# Substitutions in a nanobody against an Aureimonas 2'-5' RNA ligase

The surface covered by this nanobody was mostly helical, with exposed aromatic and aliphatic side chains bordered by acidic ones. It belongs to a 2'-5' RNA ligase from Aureimonas, and the sequence may represent just one domain. Every structure and binding effect described here was predicted by computer rather than measured.

Target sequence: MPHRSHLPIAVVYSDEAALSALTFERLTEMLRECDRWFENIETFREAIETPAGRTEFNVLTRHDIATATDARSRLRRALDRQQDELRRELRPWGPAEG

Starting nanobody: DVQLVESGGGSVQAGGSLRLSCAASGRTLRNFLVAWFRQAPGKEREFVVAIRASDGSTSYADSVKGRFTISVDNAKDTVYLQMNSLKPEDTAVYYCAAVSLDIFSSGRNLYWGLGTQVTVSS

A model of the two together, with the target as the first chain:
């Protein structure tokens, strides 16, 4: 099967195995992009200077925000699993030659 | 590079109509939320209407519901604002803006147009 490394949102929602196959660097990069997305959405929302307008914007974008929130959570869990695995590999007897 | 260009502004009498356009160049609007804002001298920037280009979902400010209609032509990467039954209170500079809804899009993801003047006289 062809590798699907360039379909970020599809990878996040495909399954945990696909997400676990990403490198630590790739997961970290995707999390950073996700955080920037939230920053851009908030910047756009803040440009709406009336409360009524912000309410309309929130209604229009609520599913997009929910999707991004879930994607961020999935990415954080995948990163946490990799960090936990690394901590187990670095226990007191360290990397062994055998 | 993406550029948003507004057009269609001008002067009309109260009760008249205008159609504004917001054209994107250099990038598709398909994954964007596109919104119109307006600002009259001495007043806060006000949200007018937004559209999700991917599916055409819209949200209108109460002050324009029933009078304004937003639409998108994804083949031309252009958003239109049809403004009917115009009132002097609609006088403002109208800006279009776009924010990417693609969580993992690279590059710049928030754009503003330069604005177009709409003047409605009594």

Numbering runs sequentially along each chain, with no antibody scheme applied. The nanobody's CDR3 lay against target W37 and its neighbours, CDR1 and CDR2 reached target F57, L60 and D64, and framework residues helped cover target F44 through E49. All substitutions were in the binder, and each trial was built on and compared with the best design so far, called the reference.

## Trial 1: V99F and L101T

In CDR3, binder V99 rested against target N40, I41 and F44, while binder L101 touched target D64. Changing them to phenylalanine and threonine was predicted to weaken binding greatly.

F99 kept the valine's partners and added target W37, and T101 still met target D64, so the contacts did not explain the loss. Crowding at 99 or reduced nonpolar surface at 101 could have been responsible.

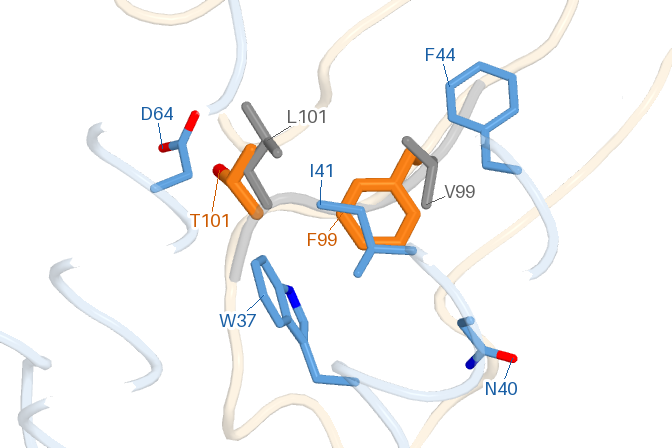
V99F and L101T near target W37, N40, I41, F44 and D64, with old side chains gray, new ones orange and target residues blue. In every panel, a dashed line is a polar contact in that particular model; a bond that most other predictions lack is treated as absent in the text.

## Trial 2: L101Q

Binder L101, beside target D64, was changed on its own to glutamine. Predicted affinity was far lower.

The variant could not be placed reliably on the target. A polar group might seem a natural neighbour for aspartate, but the result suggested that leucine's nonpolar bulk mattered more.

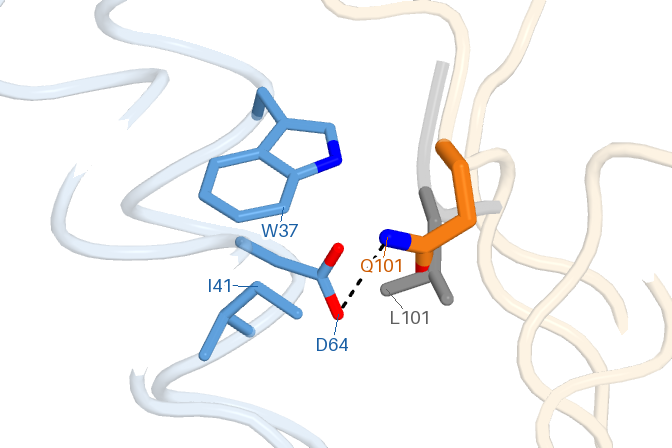
L101Q with target W37, I41 and D64.

## Trial 3: L33R and S59I

Binder L33 in CDR1 lay against target F57 and L60. Binder S59 in CDR2 hydrogen-bonded to target E56 and touched target L60. With arginine at 33 and isoleucine at 59, the design came out far behind in the prediction.

No dependable complex emerged. Arginine would bring charge into a hydrophobic patch and isoleucine cannot make the serine's hydrogen bond, so either could have hurt.

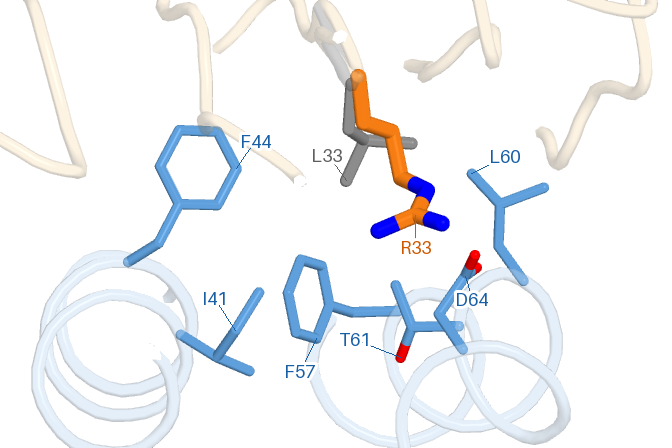
L33R, laid onto the earlier design's pose, among target I41, F44, F57, L60, T61 and D64.

## Trial 4: I103E and F104M

These CDR3 neighbours covered a broad patch: binder I103 met target C34, W37, T67 and A68, and binder F104 met target I9, V12, M30 and L75. The glutamate and methionine variant was predicted to bind much more weakly.

Its position on the target was uncertain. Burying a carboxylate is costly, and methionine lacks a rigid ring, but the two effects were not separated.

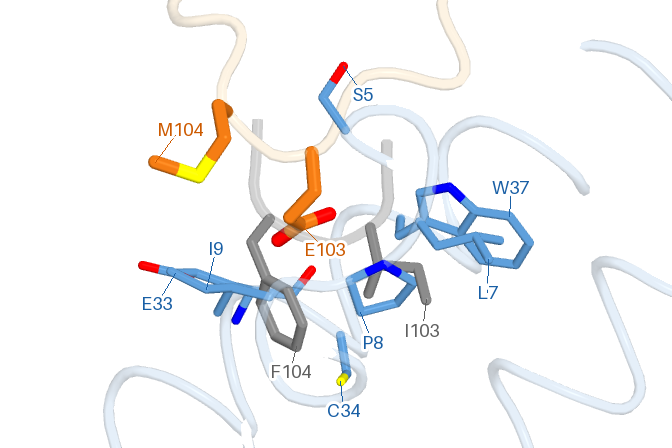
I103E and F104M near target L7, P8, I9, E33, C34 and W37.

## Trial 5: S100F

Binder S100 in CDR3 hydrogen-bonded to target W37 through its backbone. Phenylalanine here was far inferior by the score.

The model found no convincing arrangement for the pair. A backbone bond does not in itself require serine, so the side chain may instead have mattered for the loop's shape.

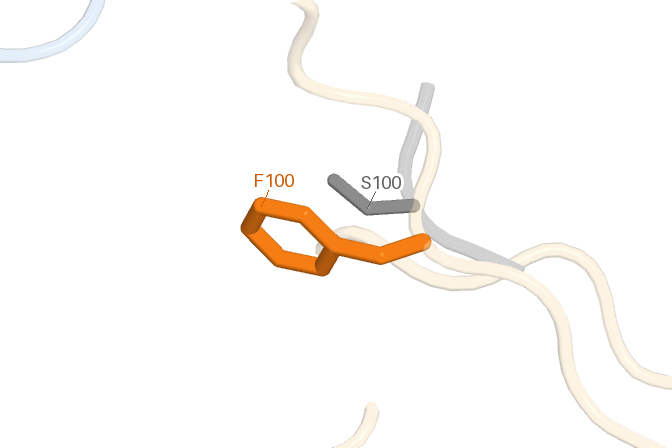
S100F, with no target residue close enough to be drawn.

## Trial 6: L33T and A97S

Binder L33 touched target F57 and L60, and binder A97, at the base of CDR3, touched target F44. Threonine and serine in their places were predicted to weaken binding severely.

The binding mode became unclear. Both substitutions put hydroxyl groups beside aromatic rings, where they would probably lack good hydrogen-bond partners, though neither was tested alone.

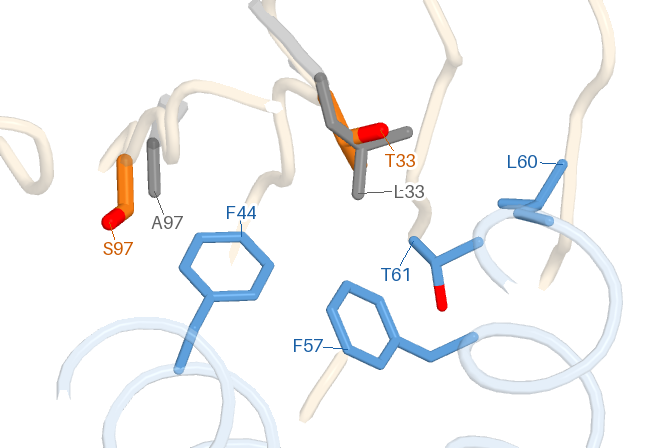
L33T and A97S with target F44, F57, L60 and T61.

## Trial 7: S100D and D102Y

Binder S100 made its backbone bond to target W37, which binder D102, also in CDR3, only grazed. With aspartate at 100 and tyrosine at 102, predicted affinity was lower.

D100 kept the bond, while Y102 reached target S5, H6 and I9 and hydrogen-bonded to the S5 backbone. Elsewhere, contacts shifted, including losses between binder F47 and target G53 and between binder R52 and target L60. The tyrosine's new contacts were not enough to put the pair ahead.

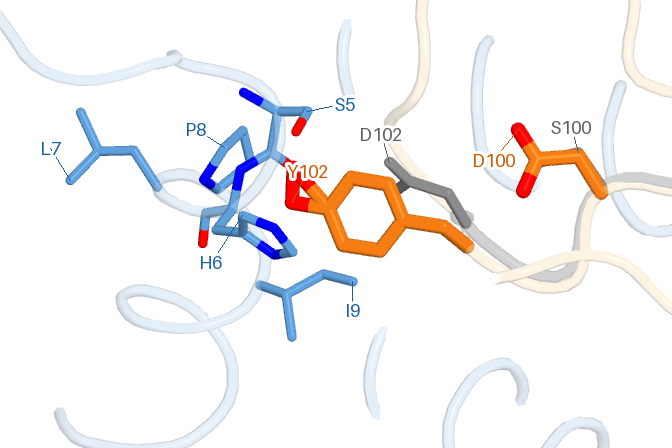
S100D and D102Y with target S5, H6, L7, P8 and I9.

## Trial 8: I103G

Binder I103, nestled among target C34, W37, T67 and A68, was reduced to glycine. The variant fell far behind in the prediction.

It had no well-defined placement. Removing the side chain probably left a hydrophobic hollow unfilled and made CDR3 more flexible.

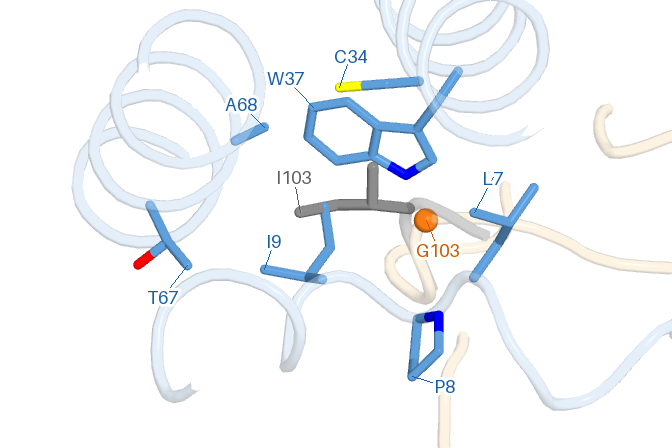
I103G with target I9, C34, W37, T67 and A68.

## Trial 9: R52K

Binder R52 in CDR2 leaned on target L60 and formed a salt bridge with target D64. Lysine was predicted to strengthen binding, and R52K was carried forward into the new reference.

K52 kept both interactions, while binder E44 lost contact with target E49. Separating those acidic residues may have helped, but the contacts at 52 gave no clear reason for the gain.

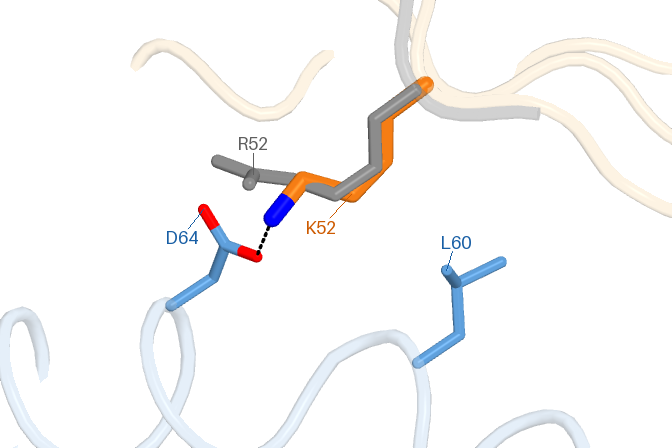
R52K beside target L60 and D64.

## Trial 10: V99P

Binder V99, against target N40, I41 and F44, became proline. This design was predicted to bind far more weakly.

No trustworthy complex was obtained. Proline restricts the backbone and removes an amide hydrogen, which may have distorted CDR3. Together with trial 1, this hinted that the site suited valine's compact shape.

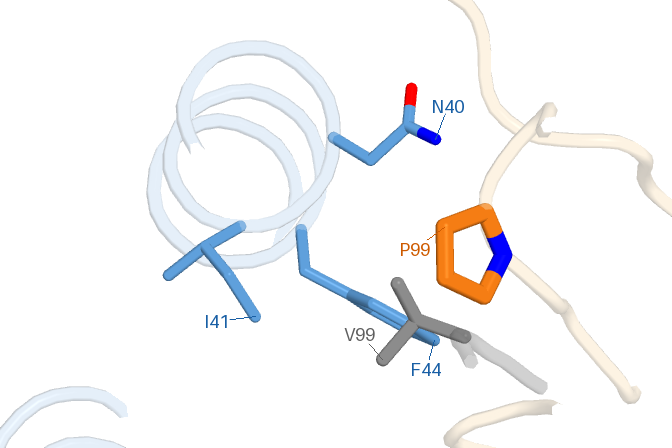
V99P with target N40, I41 and F44.

## Trial 11: A35R

Binder A35 in CDR1 set its methyl group against target F44. Arginine there gave a much lower predicted affinity.

The model could not settle on a binding position. A long, charged side chain probably had neither room nor access to water in a spot occupied by alanine.

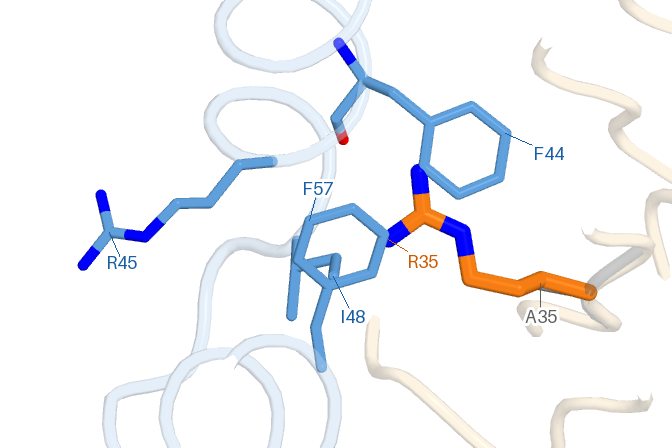
A35R, laid onto the earlier design's pose, with target F44, R45, I48 and F57.

## Trial 12: S57Y and L101A

Binder S57 in CDR2 only brushed target L60, and binder L101 touched target D64. The combination of tyrosine and alanine was markedly inferior by the score.

Its docking was unreliable, and the tyrosine's share of the loss was unknown. Still, every design that replaced L101 had fared badly, consistent with a need for leucine's hydrophobic bulk.

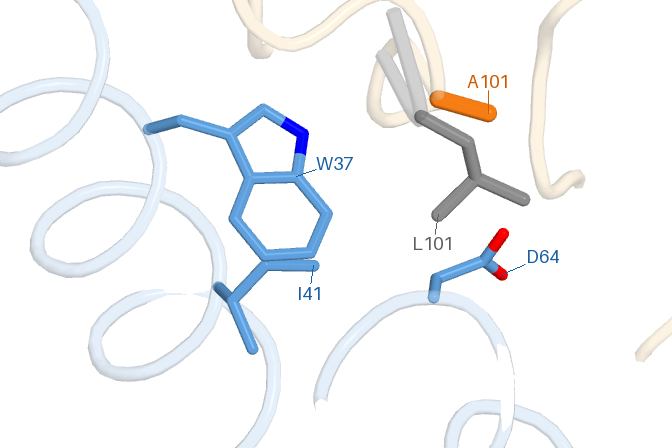
L101A near target W37, I41 and D64.

## Trial 13: S100D

Binder S100, with its backbone bond to target W37, became aspartate, this time alone and alongside K52. The substitution was predicted to weaken binding.

The bond survived, but binder K52, V99 and F104 lost contact with target L60, N40 and L75, respectively. Binder E44 also came close to the like-charged target E49. Aspartate may have nudged the loop and the wider interface, and it could account for the loss in trial 7 without implicating the tyrosine.

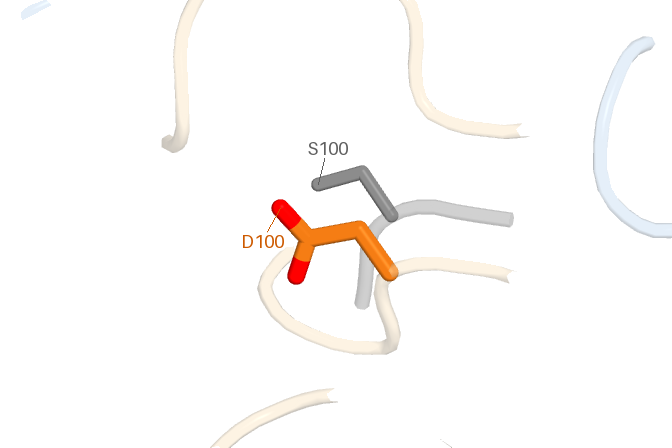
S100D, with no target residue near enough to appear.

## Trial 14: D102W and I103W

Binder D102 made only glancing contact with target W37, while binder I103 in this reference met target I9, C34, W37 and A68. Tryptophan at both positions came out behind in the prediction.

W102 remained peripheral. W103 kept the isoleucine's partners and added target Y13 and A71, but binder F104 lost target L75. The large ring may have displaced its neighbour, although a cost from W102 could not be excluded.

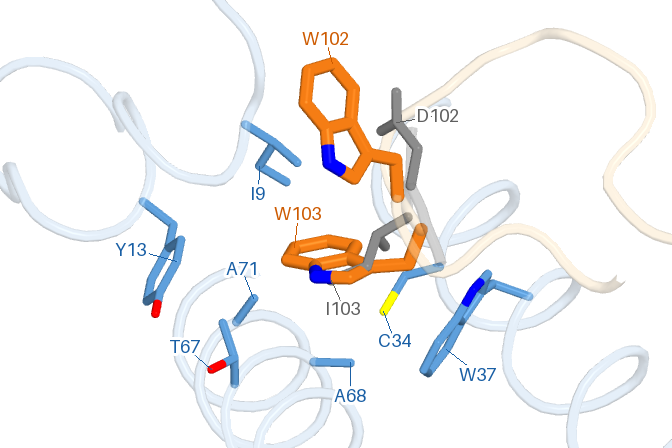
D102W and I103W with target I9, Y13, C34, W37, A68 and A71.

## Trial 15: A50M and K52L

In CDR2, binder A50 scarcely reached target L60, while binder K52 touched L60 and held the salt bridge to target D64. With methionine and leucine, the design was predicted to bind more tightly. It became the reference, keeping M50 and L52.

M50 extended across target I48, E56, F57 and L60, whereas L52 only skimmed L60 and the salt bridge was gone. The framework also adjusted: binder F37 traded target F44 for A47, binder R45 lost hydrogen bonds, and binder F47 gained a backbone bond to target E49. Filling nonpolar space plausibly outweighed the lost charge pair, though the gain belonged to both substitutions together.

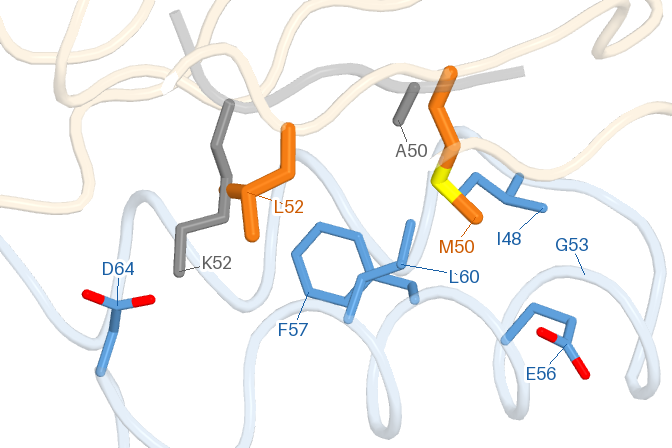
A50M and K52L with target I48, G53, E56, F57, L60 and D64.

## Trial 16: I103M

Binder I103, now touching target C34, W37 and A68, was replaced by methionine. Predicted affinity was essentially unchanged, and the reference kept isoleucine.

M103 retained those partners and added target I9 and F38. The site appeared to accept another medium-sized hydrophobic residue, with the extra reach perhaps offset by the cost of ordering a flexible chain.

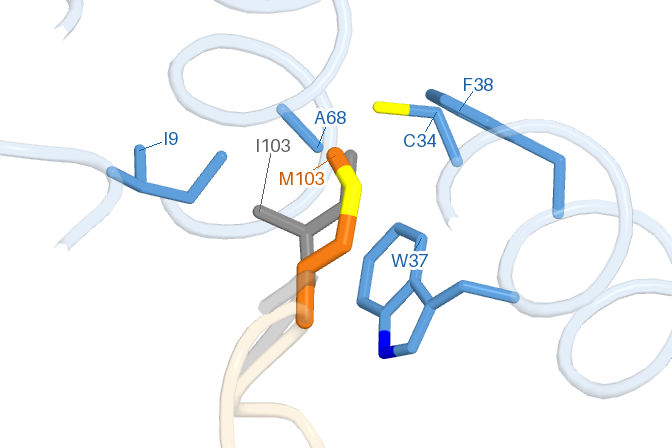
I103M among target I9, C34, W37, F38 and A68.

## Trial 17: M50A

Binder M50, spanning target I48, E56, F57 and L60, was returned to alanine while L52 stayed. This was predicted to weaken binding sharply.

The complex was no longer modelled with confidence. That isolated M50 as important when leucine occupied 52, probably because it filled space that alanine could not. Whether L52 itself helped remained open, since M50 was never paired with K52.

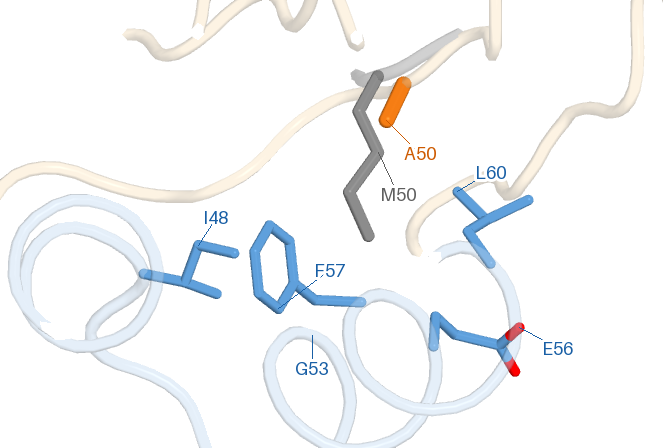
M50A with target I48, G53, E56, F57 and L60.

## Trial 18: S57N

Binder S57, at the fringe of target L60, became asparagine. The variant came out about level in the prediction, and serine was retained.

N57 was just as marginal to the interface. Exchanging small polar residues at a probably solvent-exposed edge seemed to matter little.

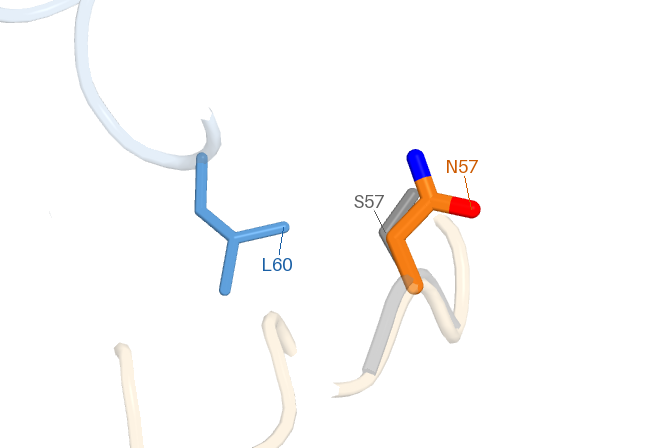
S57N beside target L60.

## Trial 19: L33G

Binder L33, which in this reference lay against target F44, F57 and L60, was cut back to glycine. Predicted affinity was far lower.

No reliable placement remained. This substitution isolated position 33 and agreed with the paired arginine and threonine trials, suggesting that the patch needed a substantial nonpolar side chain.

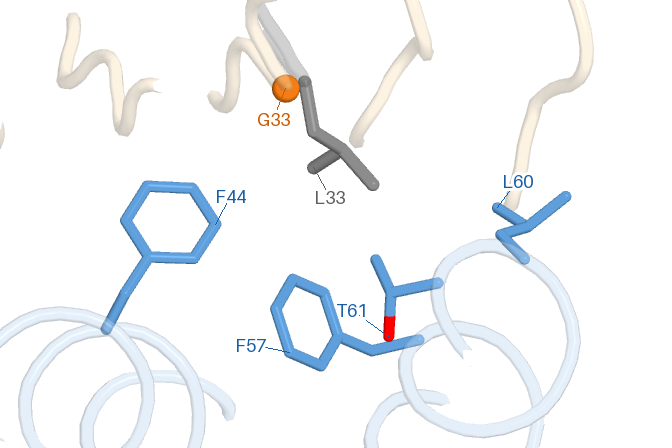
L33G with target F44, F57, L60 and T61.

## The best design and what the target favored

The best design came from trial 15 and differed from the start by A50M and R52L, the latter by way of lysine. It was predicted to bind more tightly than the starting nanobody, with moderate confidence in the modelled interface.

Final nanobody: DVQLVESGGGSVQAGGSLRLSCAASGRTLRNFLVAWFRQAPGKEREFVVMILASDGSTSYADSVKGRFTISVDNAKDTVYLQMNSLKPEDTAVYYCAAVSLDIFSSGRNLYWGLGTQVTVSS

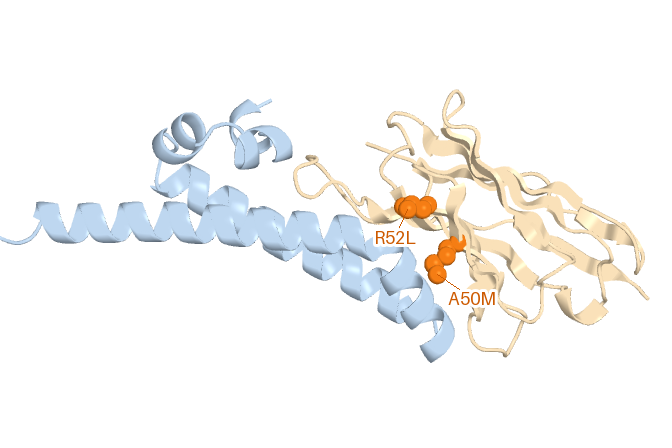
The whole final complex, with the target pale blue, the binder pale orange and side chains that differ from the start as orange spheres.

The predictions favored well-fitted hydrophobic coverage of the target's F44, I48, F57 and L60 patch. That meant leucine at binder 33, methionine at 50 and a small residue at 35. Binder A97 and V99 completed the cover over target F44 and I41. The salt bridge from binder 52 to target D64 was dispensable when M50 was present, and binder 57 tolerated serine or asparagine.

Around target W37, the predictions favored serine at binder 100, leucine at 101, and isoleucine or methionine at 103. Binder F104 covered target I9, V12 and A71, although it was never tested alone.

They argued against charged or polar groups at these nonpolar sites, glycine at binder 33 or 103, proline at 99, and phenylalanine or aspartate at 100. Designs that added large aromatic rings to CDR3 all fell behind, even when they gained contacts, so the predictions favored a close fit over extra reach.